# Mutations at the MsrA Interface: A Binder Design Walkthrough

The target is the bacterial peptide methionine sulfoxide reductase MsrA. The binder is a 64-residue minibinder.

Target sequence: MPRLLTLLLCLCPILAMAQQTATATFAGGCFWCMEQPFDQLPGVISTTVGYTGGKTKTPTYKAVSGGKTGHTEAVQIVYDPSKVSYKELLAIYWRNIDPTVSNKQFCDKGSQYRAEIFYHNQQQKQLAQQSKQDIINSKQVPKVVTPITKASKFYPAEDYHQNYYEKNPVRYKLYRKLCGRDKRLDELWD

Starting binder, the first reference: HHHHDEDEFEEILDKMAEEMKKIIEELNDNDDDDDEETAQKAHKLMFKMIDIMEKFVKDHYENQ

Predicted structure:
Amino acid sequence: MPRLLTLLLCLCPILAMAQQTATATFAGGCFWCMEQPFDQLPGVISTTVGYTGGKTKTPTYKAVSGGKTGHTEAVQIVYDPSKVSYKELLAIYWRNIDPTVSNKQFCDKGSQYRAEIFYHNQQQKQLAQQSKQDIINSKQVPKVVTPITKASKFYPAEDYHQNYYEKNPVRYKLYRKLCGRDKRLDELWD
Amino acid sequence: HHHHDEDEFEEILDKMAEEMKKIIEELNDNDDDDDEETAQKAHKLMFKMIDIMEKFVKDHYENQ
């Protein structure tokens, strides 16, 4: 009996470690720009940019860029909830998007560049809905039209797009500046 | 020892971004604002500008 109890005690930490990760999925226009604020955040284990929210299978960048797949560019975040909460991720999300527009973000027009929160469970749904209502009640912005939707299959984008802000820093900074993303975010959130 | 050149480059980039934004807005005002063709032309122009400026930055800072 003591050796069986000892074995059970050794297995318990492994199961607890396996339960320490969670997944969040956000859309906010260009996924190069959506990756950066989350990839640098303590408690985030990984970020992946990709496509979700549409009905076509195995979408490519070219297909999604055509605007007819129903998919949007998005970032999927694997995080340690003991180090960063979904509520904290939501706070970062909102400050990095324009919540006042549908089917575009900044210089990128089309449903493939929409803002959207994709929830993975009931707690995420409730927290996302509460965060949206809090912004509406604050009156910091004139309206909040960002949809909150049940997560569906996420398709990772091509490797070229992953960590783009690190791999192509000059090109990324030029795009971000010419697109006017930061200027608009300052107007919205101060 | 080219840090002041970076600050001057950022100021030039800001001015160029504002002028590009004005051109894009004028194009949208002359056409239907939801016209995908106009949006695609503006987006293509933006990336051509990025190509030119990236080459300038690369030639200026990496050849030091």

All structures and binding outcomes here are computed from modelled interfaces; none is a laboratory measurement.

## 1. H43L

How does H43L alter the way the binder recognises the target?

Prediction: Recognition worsens considerably, so the starting design stays the reference. H43 sits on the binder's second helix and hydrogen-bonds to the target's D108. With L43, the model no longer settles on a reliable placement, so no new contacts can be read. A likely reason is that leucine's apolar side chain cannot replace that hydrogen bond beside an acidic residue.

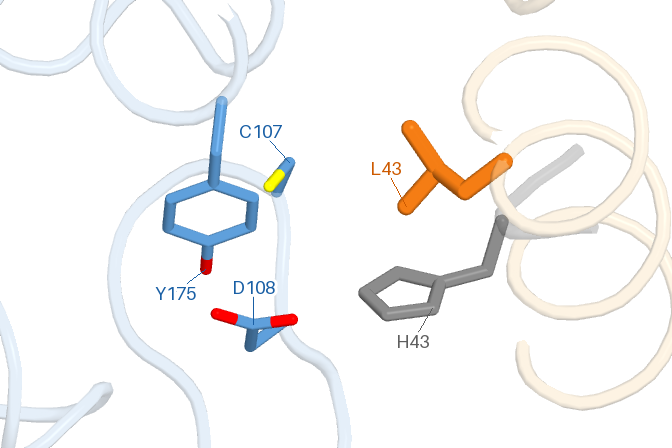
H43L laid onto the earlier design's pose, with the old side chain in gray, the new one in orange and the target's C107, D108 and Y175 in blue. Only one of the repeated predictions is pictured each time, with dashes for its possible hydrogen bonds; the text follows the consensus of the predictions, so the two can differ.

## 2. F47N

Good or bad for binding: F47N?

Prediction: Bad. The variant ranks below the reference, which is kept. In the reference, F47 on the binder's second helix lies against the target's Y175, one aromatic ring near another. N47 comes without a dependable pose, so its own contacts are unknown. The loss probably reflects the exchange of a large aromatic side chain for a small polar one that offers Y175 much less apolar surface.

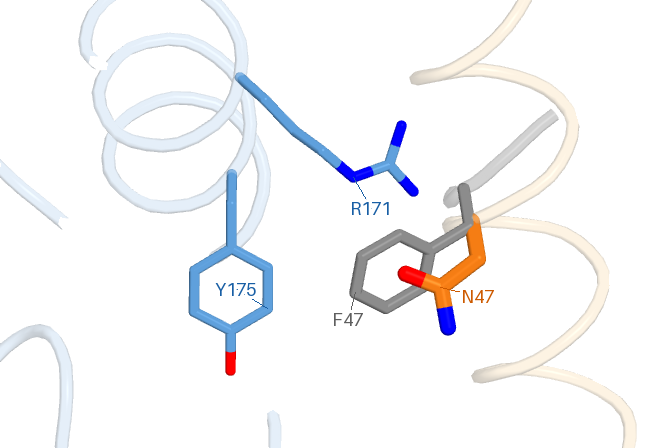
Close-up of F47N with the target's R171 and Y175.

## 3. I50F

Could I50F boost the binder's affinity for the target?

Prediction: No, it likely reduces binding, and by a large margin. The reference does not change. I50, on the binder's second helix, touches four target residues: R171, L174, Y175 and L178. The model finds no trustworthy arrangement for F50. Phenylalanine is also apolar, so lost greasiness is not the issue; its greater bulk may be hard to fit at such a crowded spot.

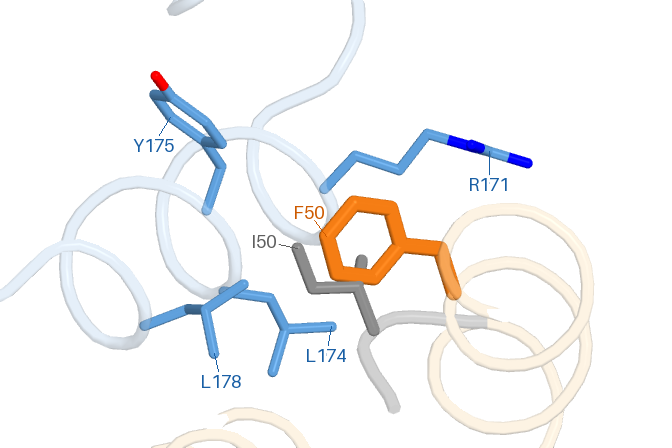
Close-up of I50F with the target's R171, L174, Y175 and L178.

## 4. M16Q

Would swapping the reference for the M16Q variant give a better binder?

Prediction: No, a setback, and the reference holds its place. M16 is on the binder's first helix and makes no lasting contact with the target, so no lost interface contact accounts for the result. The variant's placement is also uncertain. One possibility is that M16 helps hold the binder itself together, a role that polar glutamine would fill less well.

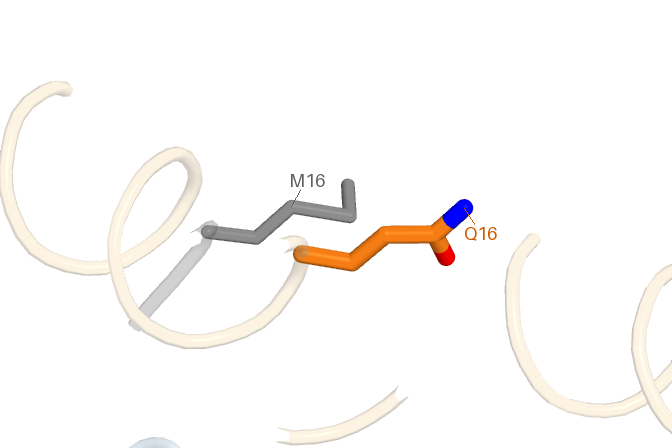
Close-up of M16Q, with no target residue close enough to be drawn.

## 5. L13F + F47N + E54Q

If L13F + F47N + E54Q were made, would binding to the target suffer?

Prediction: Yes, binding would suffer, so the reference is retained. In the reference, L13 on the first helix only grazes the target's L174. On the second helix, F47 lies against Y175, while E54 touches V170 and R171 and forms a salt bridge with R171. The variant has no reliable pose. E54Q removes the charge needed for that salt bridge, which may contribute, but F47N is already unfavorable alone and the three effects cannot be separated.

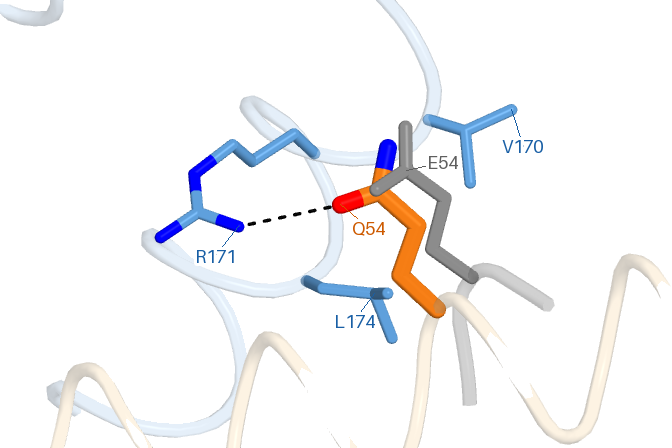
Close-up of E54Q, one of the three mutations, with the target's V170, R171 and L174.

## 6. D34E

How does D34E alter the way the binder recognises the target?

Prediction: Recognition is essentially unchanged, and the reference stays. D34 lies in the loop between the binder's helices and has no stable contact with the target; neither does E34. Aspartate and glutamate carry the same negative charge and differ only in length, so a level result is what one would expect at a position away from the working interface.

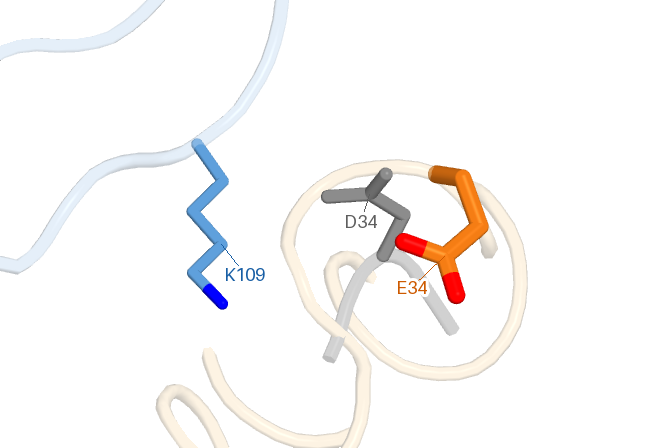
Close-up of D34E with the target's K109.

## 7. M53Q

Good or bad for binding: M53Q?

Prediction: Bad. The variant falls behind the reference, which is not replaced. M53, on the binder's second helix, rests against the target's L174, an apolar side chain meeting another. Q53 leaves the model without a clear binding arrangement. Glutamine is similar in length but polar, so the likely cost is a poorer match to leucine.

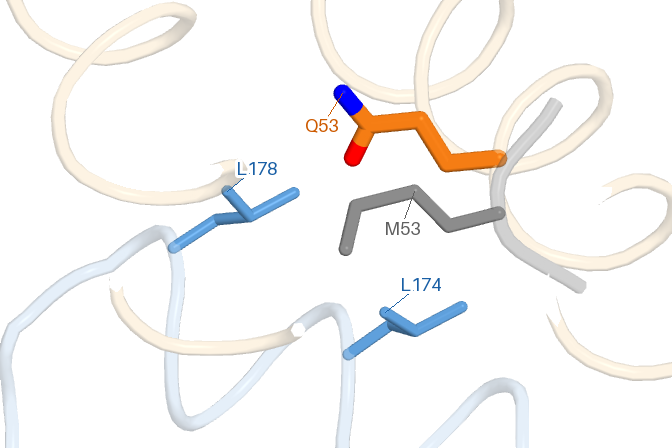
Close-up of M53Q with the target's L174 and L178.

## 8. Q40K

Could Q40K boost the binder's affinity for the target?

Prediction: No, binding likely stays level, and the reference is unchanged. Q40, near the start of the second helix, has no steady partner on the target. K40 gains only marginal contact with the target's S65 and G66. Neither partner carries a charge, so lysine's positive charge probably finds little to work with here.

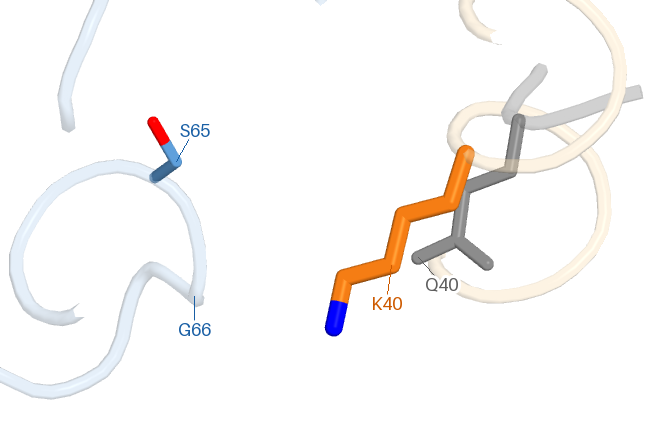
Close-up of Q40K with the target's S65 and G66.

## 9. I50L

Would swapping the reference for the I50L variant give a better binder?

Prediction: Yes, an improvement, and I50L becomes the new reference. L50 keeps the contacts with the target's R171, L174 and Y175 but gives up L178. Elsewhere, the binder's H43 gains contact and a hydrogen bond with Y113, and V57 reaches L174, while F47 loses Y175 and E54 loses V170. Leucine has the same size and apolar character as isoleucine but a different shape, which may let the neighbors settle better. The mixed contact changes do not prove it.

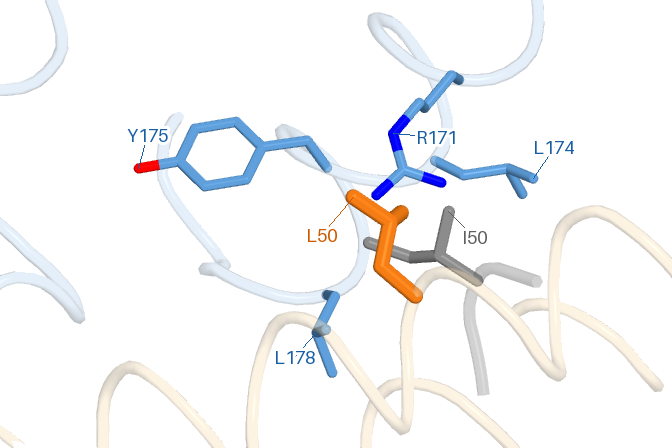
Close-up of I50L with the target's R171, L174, Y175 and L178.

## 10. A39E

If A39E were made, would binding to the target suffer?

Prediction: Yes, binding would suffer badly, so the I50L design remains the reference. Both A39 and E39, on the second helix, touch the target's K109. Around them, the binder's N28 loses contact with K109 and D33 loses its salt bridge to it. H43 trades its hydrogen bond with Y113 for one with D108, and F47 regains Y175. Glutamate's charge should suit lysine, so the local contact does not explain the drop; the lost partners of K109 may matter more.

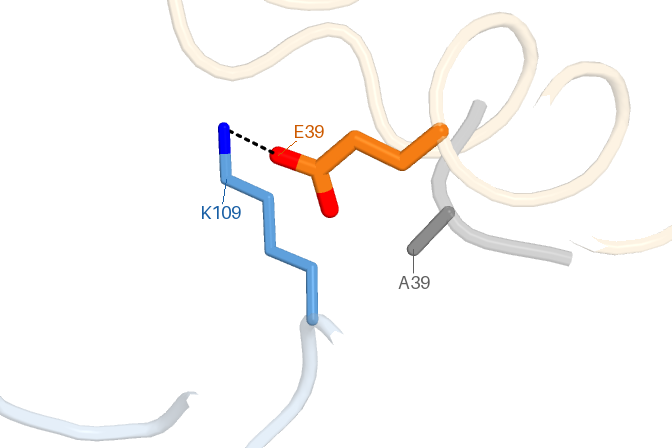
Close-up of A39E with the target's K109.

## 11. K21G + F47L + E54K

How does K21G + F47L + E54K alter the way the binder recognises the target?

Prediction: Recognition worsens considerably, and the reference stands. Before the change, K21 on the first helix lightly touches the target's L178, C179 and G180. On the second helix, F47 touches W32, and E54 contacts R171 and forms a salt bridge with it. No dependable pose emerges afterward. E54K places a positive charge where a negative one had faced R171, a plausible source of repulsion, but the trial cannot assign blame among the three.

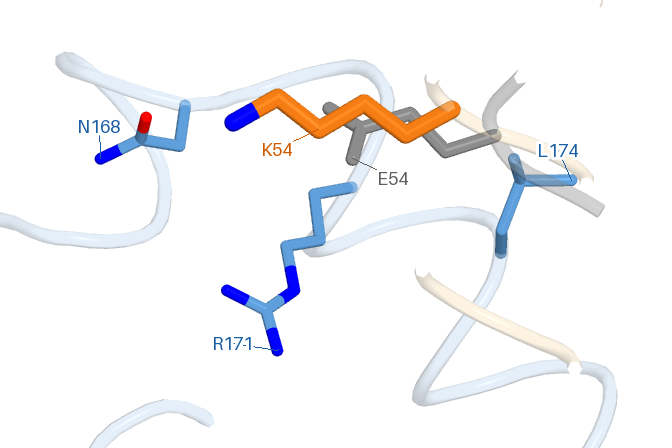
Close-up of E54K, one of the three mutations, with the target's N168, R171 and L174.

## 12. H43V

Good or bad for binding: H43V?

Prediction: Bad, by a wide margin. The reference is kept. H43 now touches the target's Y113 and hydrogen-bonds to it. V43 yields no reliable placement. As with H43L, an apolar side chain replaces one that can hydrogen-bond, and the loss of that ability is the likeliest common cause.

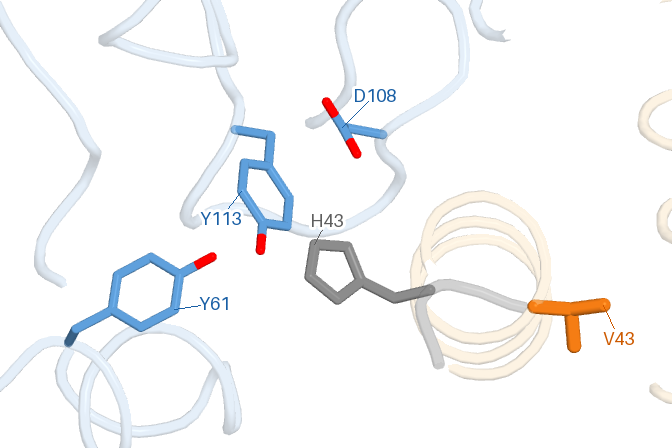
H43V laid onto the earlier design's pose, with the target's Y61, D108 and Y113.

## 13. E54H

Could E54H boost the binder's affinity for the target?

Prediction: No, binding likely stays level, and the reference does not move. E54 contacts the target's R171 and forms a salt bridge with it. H54 gives up the salt bridge but touches V170, R171 and L174. Elsewhere, F47 regains Y175, while D33 loses its salt bridge with K109. The broader contact may offset the lost charge pairing.

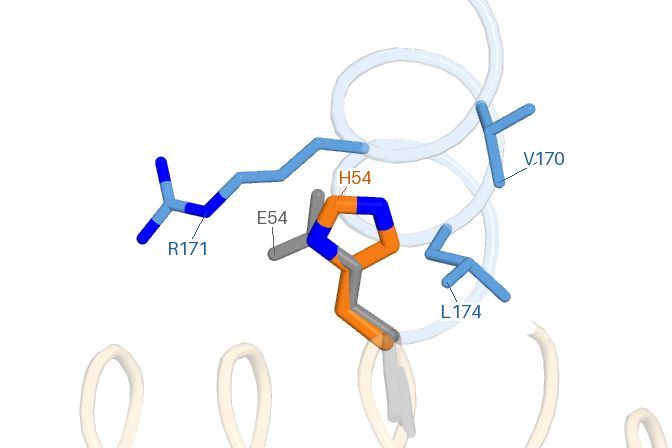
Close-up of E54H with the target's V170, R171 and L174.

## 14. K21L

Would swapping the reference for the K21L variant give a better binder?

Prediction: Yes, an improvement, and K21L joins I50L in the new reference. On the first helix, K21 has only faint contact with the target's L178, C179 and G180; L21 makes firmer contact with C179. The binder's D31 also gains a salt bridge with K109. An apolar side chain probably suits this patch better than a charged one, particularly as K21 sat near the target's positively charged K183 in the starting model.

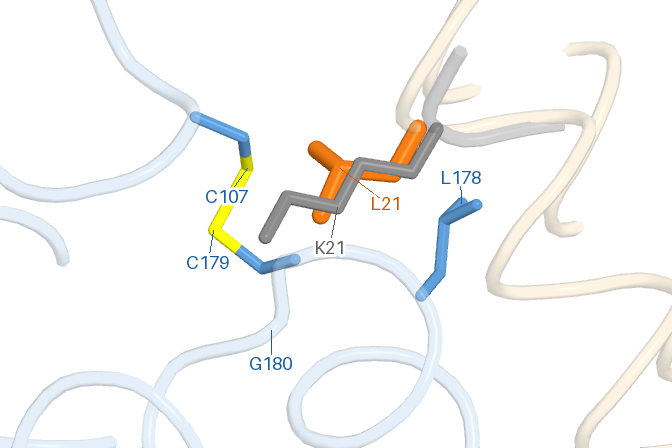
Close-up of K21L with the target's C107, L178, C179 and G180.

## 15. E36I + H43R + M46K

If E36I + H43R + M46K were made, would binding to the target suffer?

Prediction: No, binding would actually improve, and all three mutations enter the reference. On the second helix, E36 has slight contact with the target's G66, G67 and K68; I36 rests on K68. H43 touches and hydrogen-bonds to Y113, whereas R43 hydrogen-bonds to Y61, S65 and Y113. M46 touches C107, Y175 and L178; K46 keeps the first two and adds a salt bridge with D108.

Elsewhere, N30 gains hydrogen bonds to K109 through both backbone and side chain, while D31 loses its salt bridge there and F47 loses W32. The added polar and charged pairings plausibly help, but the gain belongs to the set.

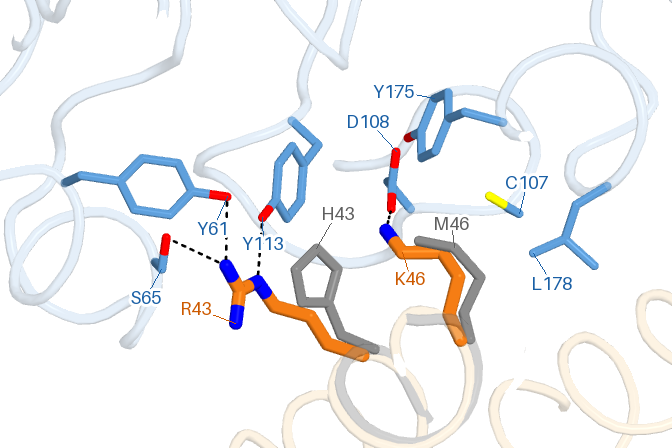
Close-up of H43R and M46K with the target's Y61, S65, C107, D108, Y113, Y175 and L178.

## 16. L13M + L50F + D51R

How does L13M + L50F + D51R alter the way the binder recognises the target?

Prediction: Recognition worsens considerably, so the reference stays. L13 rests on the target's K177, but M13 only brushes R171. F50 keeps L50's contacts with R171, L174 and Y175 and adds L178. D51 has a salt bridge with R171; R51 forms one with D108 instead. The binder shifts on the target, and N28 and the backbone of N30 lose their contacts with K109. Reversing the charge at 51 may drive this, since arginine would repel R171, but the mutations are not tested apart.

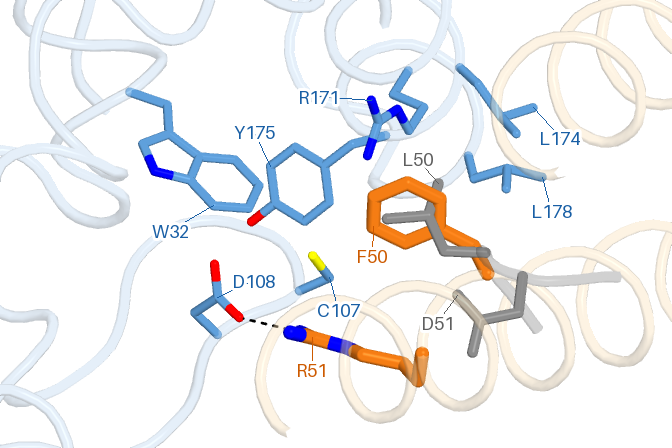
Close-up of L50F and D51R with the target's W32, C107, D108, R171, L174, Y175 and L178.

## 17. A39E

Good or bad for binding: A39E, now in the newer reference?

Prediction: Neither good nor bad, and the reference is retained. A39 makes slight contact with the target's K109, and E39 makes a fuller one. The binder's M49 gains L178, but N30 loses its side-chain hydrogen bond to K109. These changes may roughly cancel. The same mutation is strongly unfavorable in trial 10, so its effect depends on the surrounding design.

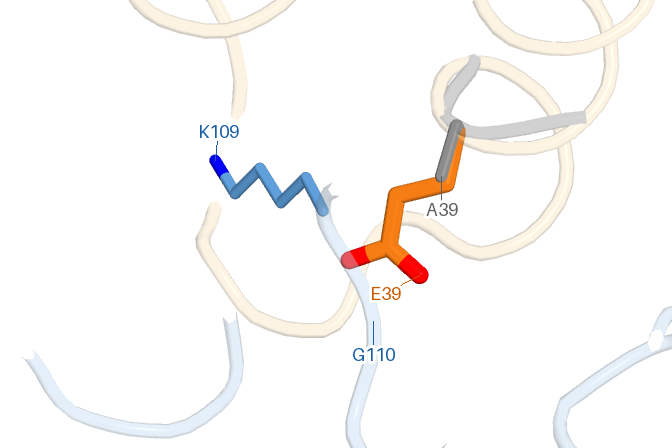
Close-up of A39E in the newer reference, with the target's K109 and G110.

## 18. E25Q

Could E25Q boost the binder's affinity for the target?

Prediction: No, binding likely stays level, and the reference is unchanged. E25 is on the first helix without a steady target contact, and Q25 has none either. Removing a negative charge here probably matters little because no target residue is close enough to feel it strongly.

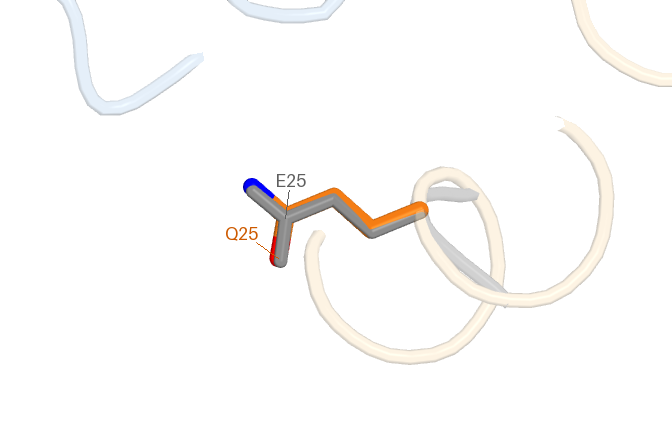
Close-up of E25Q, with no target residue close enough to be drawn.

## The best design and what the target wants

The overall best is the reference set in trial 15, carrying K21L, E36I, H43R, M46K and I50L. It is predicted to bind far better than the starting design.

Final binder: HHHHDEDEFEEILDKMAEEMLKIIEELNDNDDDDDIETAQKARKLKFKMLDIMEKFVKDHYENQ

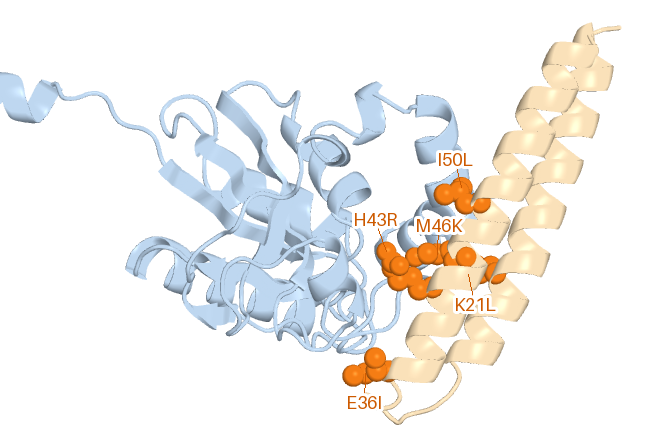
The whole final complex, with the target in pale blue, the binder in pale orange and the side chains that differ from the start as orange spheres.

The predictions favor a binder whose second helix supplies an apolar core with polar and charged contacts around it. At position 50, leucine is the best choice tried against the target's R171, L174 and Y175. Phenylalanine is strongly unfavorable alone in the starting design and again appears in a losing set. Position 53 favors methionine over glutamine beside L174. Position 47 favors phenylalanine over asparagine, at least in the starting design.

Position 43 needs a side chain that can hydrogen-bond near Y61, S65 and Y113: leucine and valine both fare far worse than histidine, while arginine belongs to a winning set. Lysine at 46, facing D108, and isoleucine at 36, against K68, come from that same set, so their separate worth is unknown.

Near R171, acidic residues at 51 and 54 make sensible partners. Arginine at 51 and lysine or glutamine at 54 appear only in losing combinations, so the warning against them is tentative; histidine at 54 is tolerated. On the first helix, position 21 favors leucine beside C179.

Contact alone is not a complete guide. M16 merits caution despite not touching the target, and A39E changes from harmful to neutral with its surroundings. The single changes tried at 25, 34 and 40 make little difference, so the predictions favor spending effort on the positions that meet the target.